# Designing a minibinder against the RelE toxin

Let's begin with a phenylalanine. It sits on a strand of our target, the addiction module toxin RelE from Alphaproteobacteria, and offers an aromatic ring near the leucines of a helix.

Here is the target: MDKAPVHTVVATLAFQKRAKALGVSEAELNAIYDLYQSNPGFGKVEPRTGGLRKGRVAKAATGKSGGYRVFSFFADAANPVFLLWMIDKTDDDSLTGEQKNAFKAALAKLKKELRK

And here is our starting binder, 64 residues long: RRVKDFEKDPMARTKAYLIFLKVVLEGKNYKLSDEEKKELKDLEDNNDDPEVKKVVKKIKKYIE

The predicted pose of the binder on its target:
């Protein structure tokens, strides 16, 4: 196993609170962190969000039908991947338009400051 | 923690980036808590990771 370069993953407080509210186990969280450490660009960019990525993550206990959606931002290899939000697919499949607009505004600020 | 390794202990990077995010995203007269000020000072004084140093510098520009 090649462990030399692992990427910095920053789980925001909002992400952490959301994961706790959804009942995500410590083991599941560690698996999510490992995934993004190895693959910071995981997921597909959501349109009109300023670069927010939606990644599909299986629940450990329920198999494949009840997965999570992890929302992340990865500007480039010189910067960390930020885990920003999380939803349970059984509740919602995506963010609302209002949430997307809020992320677009926040990510514009973040992108600007990361590149200075 | 007694032994720190940048690859084994990402906590310093995470702490720095979380403070940075709060400063950047709150934007409107955000004031660091006493705990955040302590964490920032610890990061500045006790960490030689270039990534942490870069982020601490960015944060300090915002709070000054």
């Amino acid at each position: 196993m090649d462990k030399a370069p692992v990427h910095t993953v920053v789980a925001t407080l909002a992400f952490q609170k959301r994961a706790k509210a959804l009942g995500v186990s410590e083991a599941e969280l560690n698996a999510i962190y490992d995934l993004y450490q190895s693959n910071p660009g995981f997921g597909k960019v959501e349109p009109r969000t300023g670069g927010l990525r939606k990644g599909r993550v299986a629940k450990a206990a329920t198999g494949k039908s009840g997965g999570y959606r992890v929302f992340s931002f990865f500007a480039d290899a010189a910067n960390p991947v930020f885990l920003l939000w999380m939803i349970d697919k059984t509740d919602d499949d995506s963010l609302t338009g209002e949430q997307k607009n809020a992320f677009k505004a926040a990510l514009a600020k973040l992108k600007k400051e990361l590149r200075k | 923690r007694r032994v720190k390794d940048f690859e084994k202990d990402p906590m310093a990077r995470t702490k720095a980036y979380l403070i940075f995010l709060k400063v950047v995203l709150e934007g409107k007269n955000y004031k660091l808590s006493d705990e955040e000020k302590k964490e920032l000072k610890d990061l500045e004084d006790n960490n030689d990771d270039p990534e942490v140093k870069k982020v601490v510098k960015k944060i300090k520009k915002y709070i000054e």

Every structure and outcome you will meet is a computed best guess, and none has been measured.

That phenylalanine is the target's Phe82. The binder lays its first helix across it, with Tyr17 and Leu21 touching the ring, while its third helix reaches the end of the target chain. Mutations are always in the binder, and we compare each mutant with the running best.

## Around the target's Thr8

We first change Arg13 to His, Leu25 to Asp and Lys58 to Asp. This seems, by prediction, to hurt binding badly. Arg13 starts out hydrogen-bonded to the target's Thr8, Leu25 rests on its Ala106, and Lys58 bonds to the backbone of its Lys116. The mutant cannot be placed reliably. Shorter reach or a charge on a greasy surface could be responsible, but we cannot separate them.

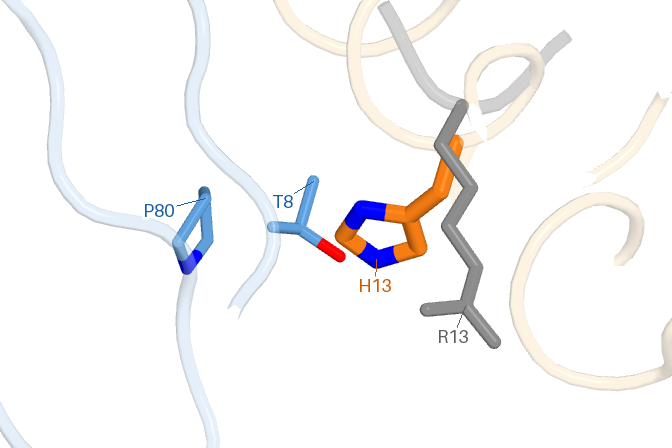
Arg13 to His near Thr8 and Pro80, with the mutant overlaid on the earlier pose, the old side chain gray, the new one orange and target residues blue. Only one of the repeated predictions is pictured each time, with dashes for its possible hydrogen bonds; the discussion ignores those that don't recur across predictions.

Next comes Glu51 to Arg, in the third helix. Once it is made, the binder is expected to grip more loosely than the running best. Glu51 only grazes the target's Thr8 and Pro80, yet with arginine the pose becomes uncertain. Such faint contacts hardly explain the loss.

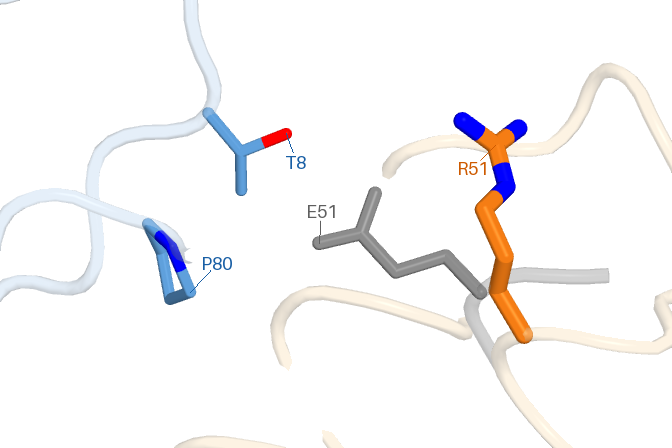
Glu51 to Arg beside the target's Thr8 and Pro80.

## The surface around the target's Phe82

Now take Pro10 to Asn with Leu21 to Ala, both in the first helix. What this pair does to predicted binding is improve it. Asn10 hydrogen-bonds to the target's Thr8, where proline has no stable contact, although Arg13 loses its own bond there. Ala21 keeps the target's Phe82 but releases its Leu110.

The neighbors rearrange: Phe20 trades Leu110 for Phe82, Tyr17 leaves Phe82, and Val24 and Leu25 pick up Leu110. Perhaps the smaller side chain lets the helix settle differently, though either mutation could supply the gain. We carry both forward.

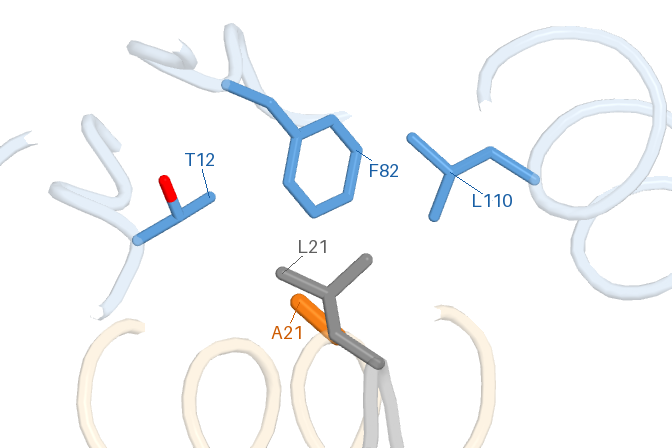
Leu21 to Ala among the target's Thr12, Phe82 and Leu110.

Our next mutant combines Leu18 to Gly, Phe20 to Trp, Lys22 to Asn and Asn47 to Thr. The combination appears to help computed binding. Trp20 keeps the target's Phe82, Glu113 and Leu114, and its broader ring adds Leu110. Asn22, unlike the lysine, hydrogen-bonds to the backbone of the target's Leu13. Gly18 gives up leucine's packing on the target's Val10 and Thr12, and loop position 47 stays clear of the interface.

Meanwhile, Leu25 gains Thr12, Tyr17 loses Val10, and Val24 loses Leu110. We cannot credit any one mutation, and all four enter the running best.

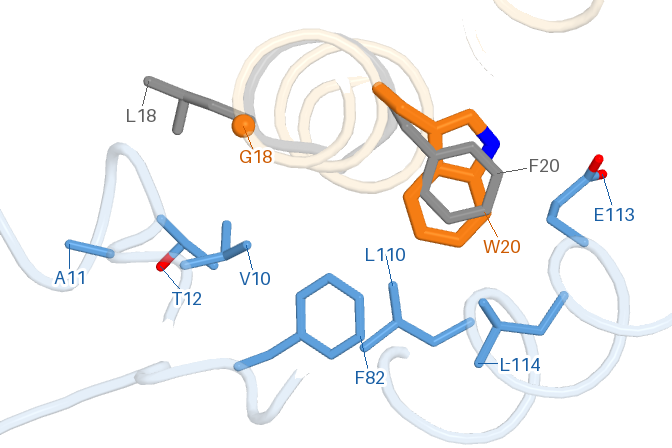
Phe20 to Trp and Leu18 to Gly, with the target's Val10, Thr12, Phe82, Leu110, Glu113 and Leu114.

## Along the binder's first helix

Consider Asn10 to Leu, Arg13 to His and Tyr17 to Leu. With these in place, the modelled grip is far looser, and no dependable pose emerges. Leucine cannot make Asn10's side-chain hydrogen bond to the target's Thr8, histidine replaces an arginine that only brushes Thr8, and Tyr17's ring is removed from the target's Pro80. Plausibly this end of the helix loses its anchoring.

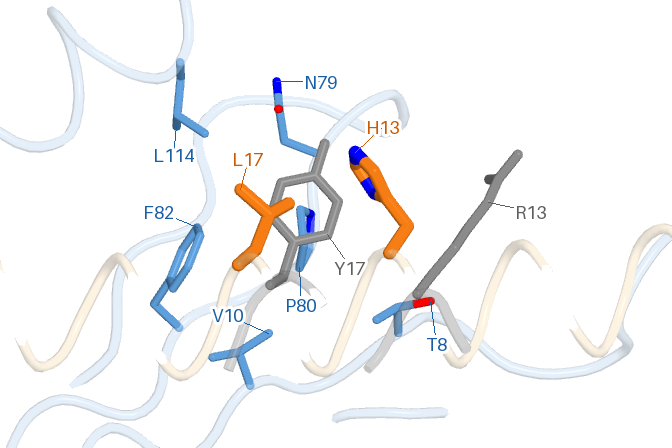
Tyr17 to Leu and Arg13 to His near the target's Thr8, Val10, Pro80 and Phe82.

What about Arg13 to Ala, Thr14 to Ser and Leu25 to Tyr? Their predicted effect is to reduce binding sharply. Ala13, like the arginine, just skims the target's Thr8, and Ser14 turns a glancing contact into a hydrogen bond with the backbone of its Val9. But where Leu25 touches the target's Thr12, Ala106 and Leu110, tyrosine keeps only Ala106. The ring may fit poorly, though the missing arginine is also a suspect.

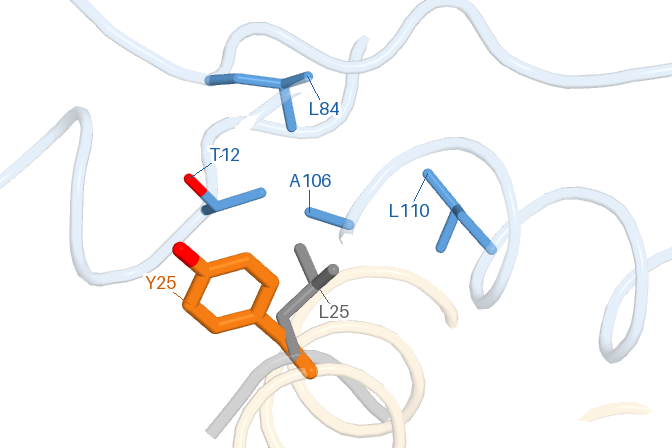
Leu25 to Tyr among the target's Thr12, Leu84, Ala106 and Leu110.

Now we return Trp20 to Phe, by itself. This seems to do next to nothing to predicted binding. Phenylalanine loses the target's Phe82 but holds its Leu110, Glu113 and Leu114. Val24 gains Leu110 and a backbone hydrogen bond to the target's Lys109, while Leu25 loses Thr12 and Leu110. Either aromatic apparently serves, so tryptophan alone probably does not explain the earlier gain. Trp20 stays.

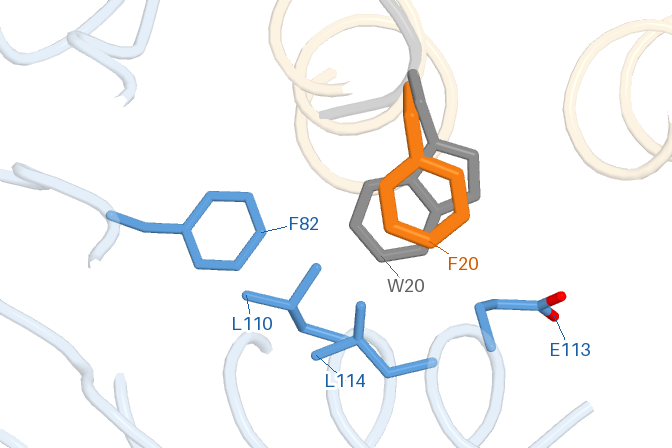
Trp20 to Phe against the target's Phe82, Leu110, Glu113 and Leu114.

Next, Gly18 to Glu and Leu25 to Tyr. Once these are made, the binder is expected to hold on much more weakly. Glu18 presses on the target's Val10, which glycine hardly reaches. Tyr25 keeps the target's Ala106 and Leu110 and swaps its Thr12 for Leu84. Notice that contacts are plentiful, so their presence is no guarantee. A carboxylate against valine could be costly, and so could the bulky tyrosine.

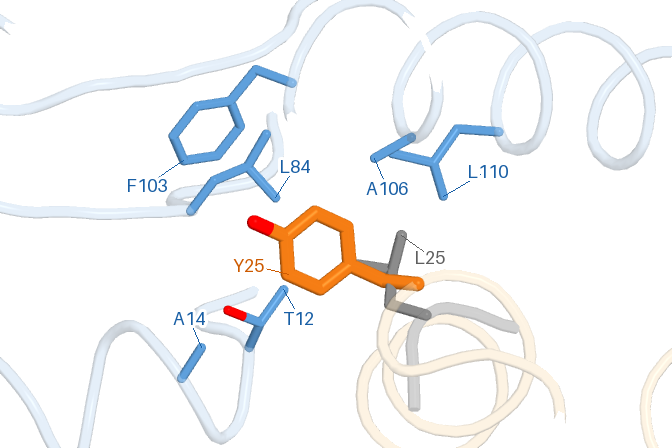
Leu25 to Tyr with the target's Thr12, Ala14, Leu84, Phe103, Ala106 and Leu110.

Then we have Gly18 to Asp, Glu26 to Gly and Tyr62 to Arg. What they do to computed binding is lower it greatly. Asp18 bonds to the backbone of the target's Ala11, and Arg62 replaces tyrosine's packing on the target's Glu113 with a salt bridge. Gly26, however, loses glutamate's contact with the target's Leu13 and may loosen the helix. An acid at position 18 again accompanies a large loss, which is suggestive without proving the cause.

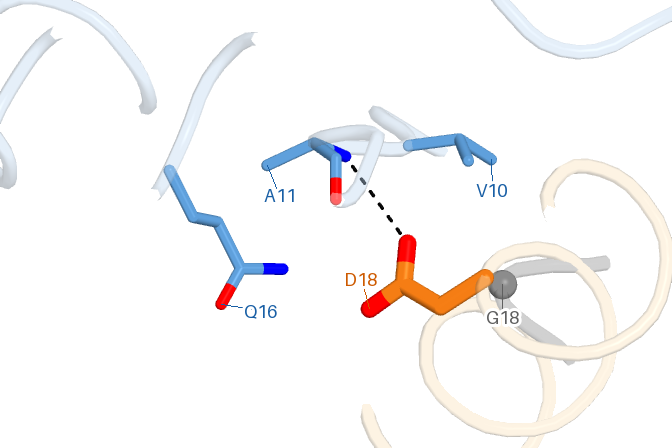
Gly18 to Asp near the target's Val10, Ala11 and Gln16.

## The binder's second helix and loop

Let's move to Lys37 to Ile, in the second helix. It seems to make no real difference to predicted binding. Neither side chain engages the target, although the binder's Val3 picks up the target's Lys3. We keep the lysine.

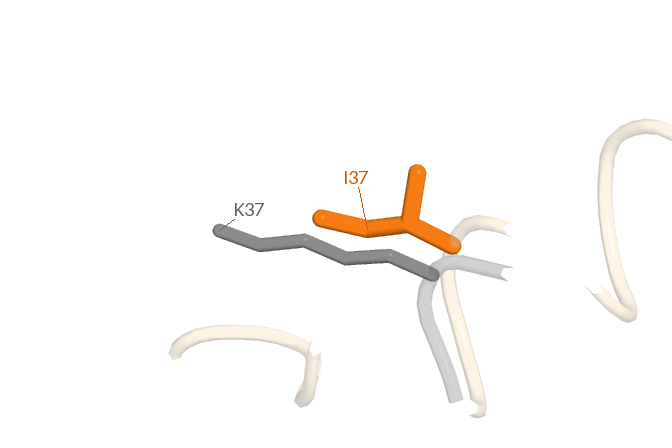
Lys37 to Ile, with no target residue near enough to draw.

In the following loop, we change Asp49 to Ser. With that made, the binder is modelled as gripping more tightly. Neither residue has a lasting target contact, yet Arg13 regains its hydrogen bond to the target's Thr8, and Val24 recovers the target's Leu110. The effect is presumably indirect, perhaps through the loop's shape or charge. Ser49 joins the running best.

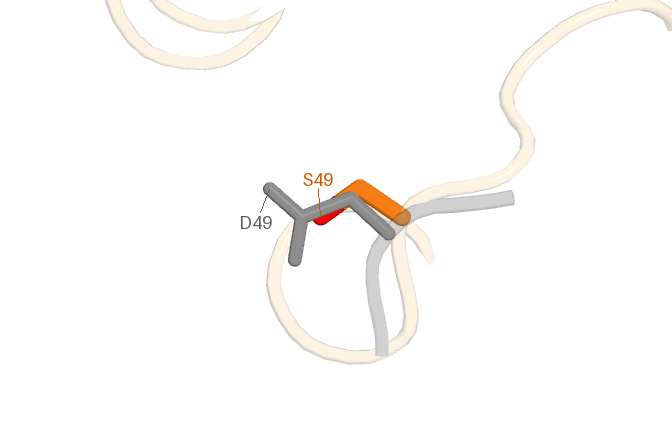
Asp49 to Ser, too far from the target for any of its residues to appear.

## The edges of the interface

Here is Arg13 to Tyr, alone. Its expected effect on binding is a steep reduction. In the running best, arginine lies against the target's Thr8 and hydrogen-bonds both to it and to the backbone of the target's Ala78. Tyrosine keeps the packing and loses the bonds. Because this mutation is isolated, we can assign the loss to position 13, probably to arginine's long, flexible, charged donor group.

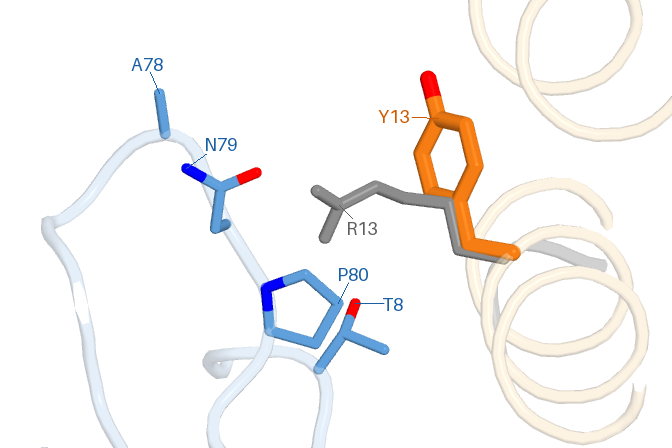
Arg13 to Tyr beside the target's Thr8, Ala78, Asn79 and Pro80.

Near the start of the binder, we try Val3 to Leu. It appears to leave predicted binding where it is. Neither residue holds a consistent target contact here, so the extra carbon seems to buy nothing. Val3 remains.

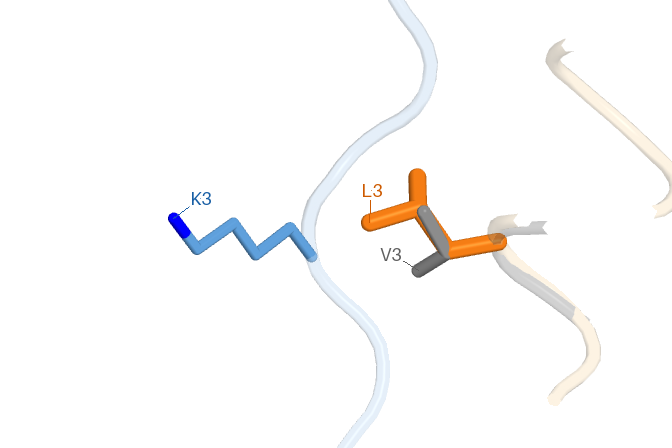
Val3 to Leu near the target's Lys3.

Now combine Lys37 to Ile and Asp45 to Glu in the second helix with Lys57 to Arg in the third. Once these are made, the computed grip is about as tight as before. None of these positions engages the target before or after, and the latter two keep their charge. Val24 slips off the target's Leu110 at no evident cost. The running best stands.

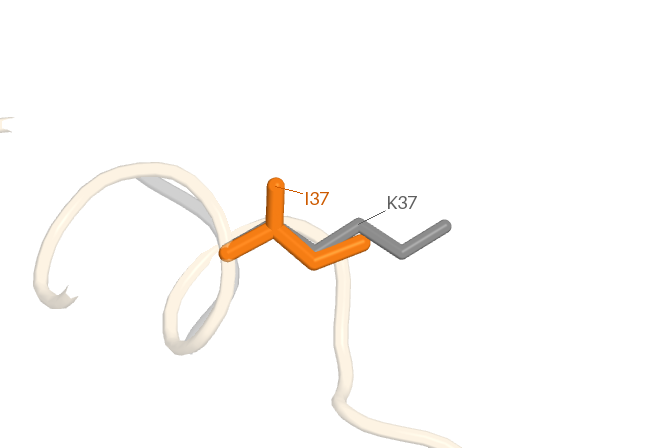
Lys37 to Ile, with no target residue within drawing range.

Next are Arg13 to Gln and Asn22 to Val. What this pair does to predicted binding is cut it severely, leaving no trustworthy pose. Glutamine is polar but shorter than arginine and uncharged, so it may not bridge the target's Thr8 and Ala78. Valine's side chain cannot replace Asn22's hydrogen bond to the backbone of the target's Leu13. Either could contribute.

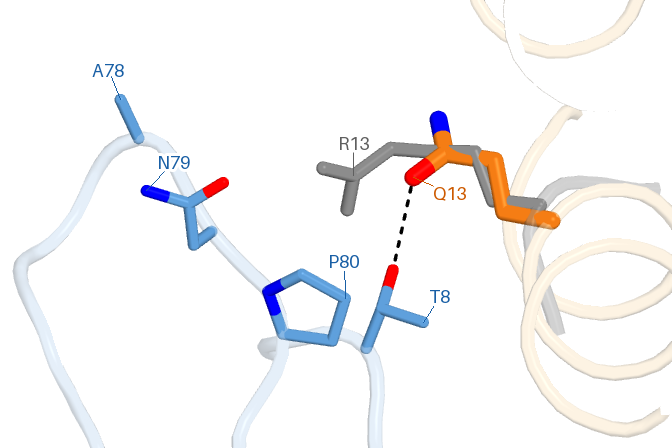
Arg13 to Gln near the target's Thr8, Ala78, Asn79 and Pro80.

Take Lys37 to Ile and Lys38 to Ala, together with Tyr62 to Leu. This set seems to help modelled binding. Positions 37 and 38 remain off the interface, and Leu62 merely brushes the target's Glu113, on which tyrosine rests. The contacts do not explain the gain. Ile37 looks neutral alone, which points tentatively toward the other mutations or their combination. We keep all three.

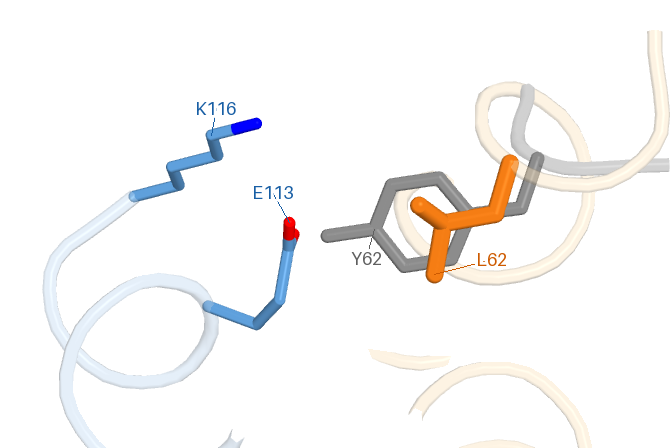
Tyr62 to Leu near the target's Glu113 and Lys116.

## What this target wants

That mutant is our overall best, with a confidently modelled interface and predicted binding far better than the starting design's.

Its sequence is: RRVKDFEKDNMARTKAYGIWANVVLEGKNYKLSDEEIAELKDLEDNTDSPEVKKVVKKIKKLIE

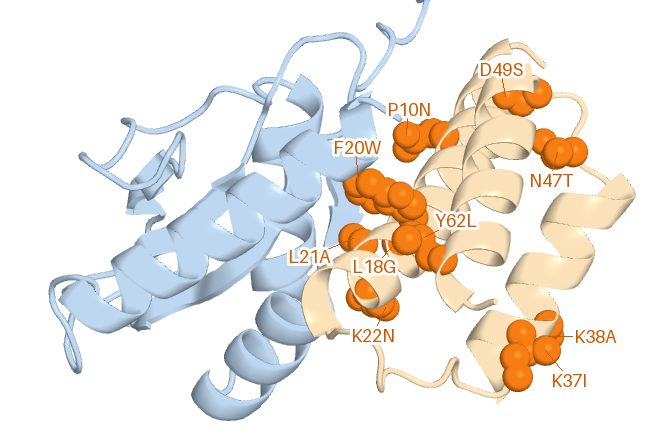
The final complex, with the target pale blue, the binder pale orange and side chains changed from the start shown as orange spheres.

The predictions favor an interface carried by the binder's first helix. At its center, they favor an aromatic at position 20, Trp or Phe, against the target's Leu110, Glu113 and Leu114. Around it, the best design puts Tyr17 on the target's Pro80 and Phe82, a small Ala21 on Phe82, Val24 on Lys109, Leu110 and Glu113, and Leu25 on Thr12, Ala106 and Leu110.

At the edges, they favor hydrogen-bonding side chains: Arg13 and Asn10 for the target's Thr8, and Asn22 for the backbone of its Leu13, against which Glu26 also rests. Arg13 has the firmest support, since every mutant replacing it fares far worse. Away from the interface, they favor Ser over Asp at position 49.

They argue against Arg at position 51 and, less certainly because other mutations come along, against acids at 18 and Asp or Tyr at 25. Nor do they reward a new hydrogen bond or salt bridge in itself: here, keeping the central packing and its polar anchors together appears to matter more.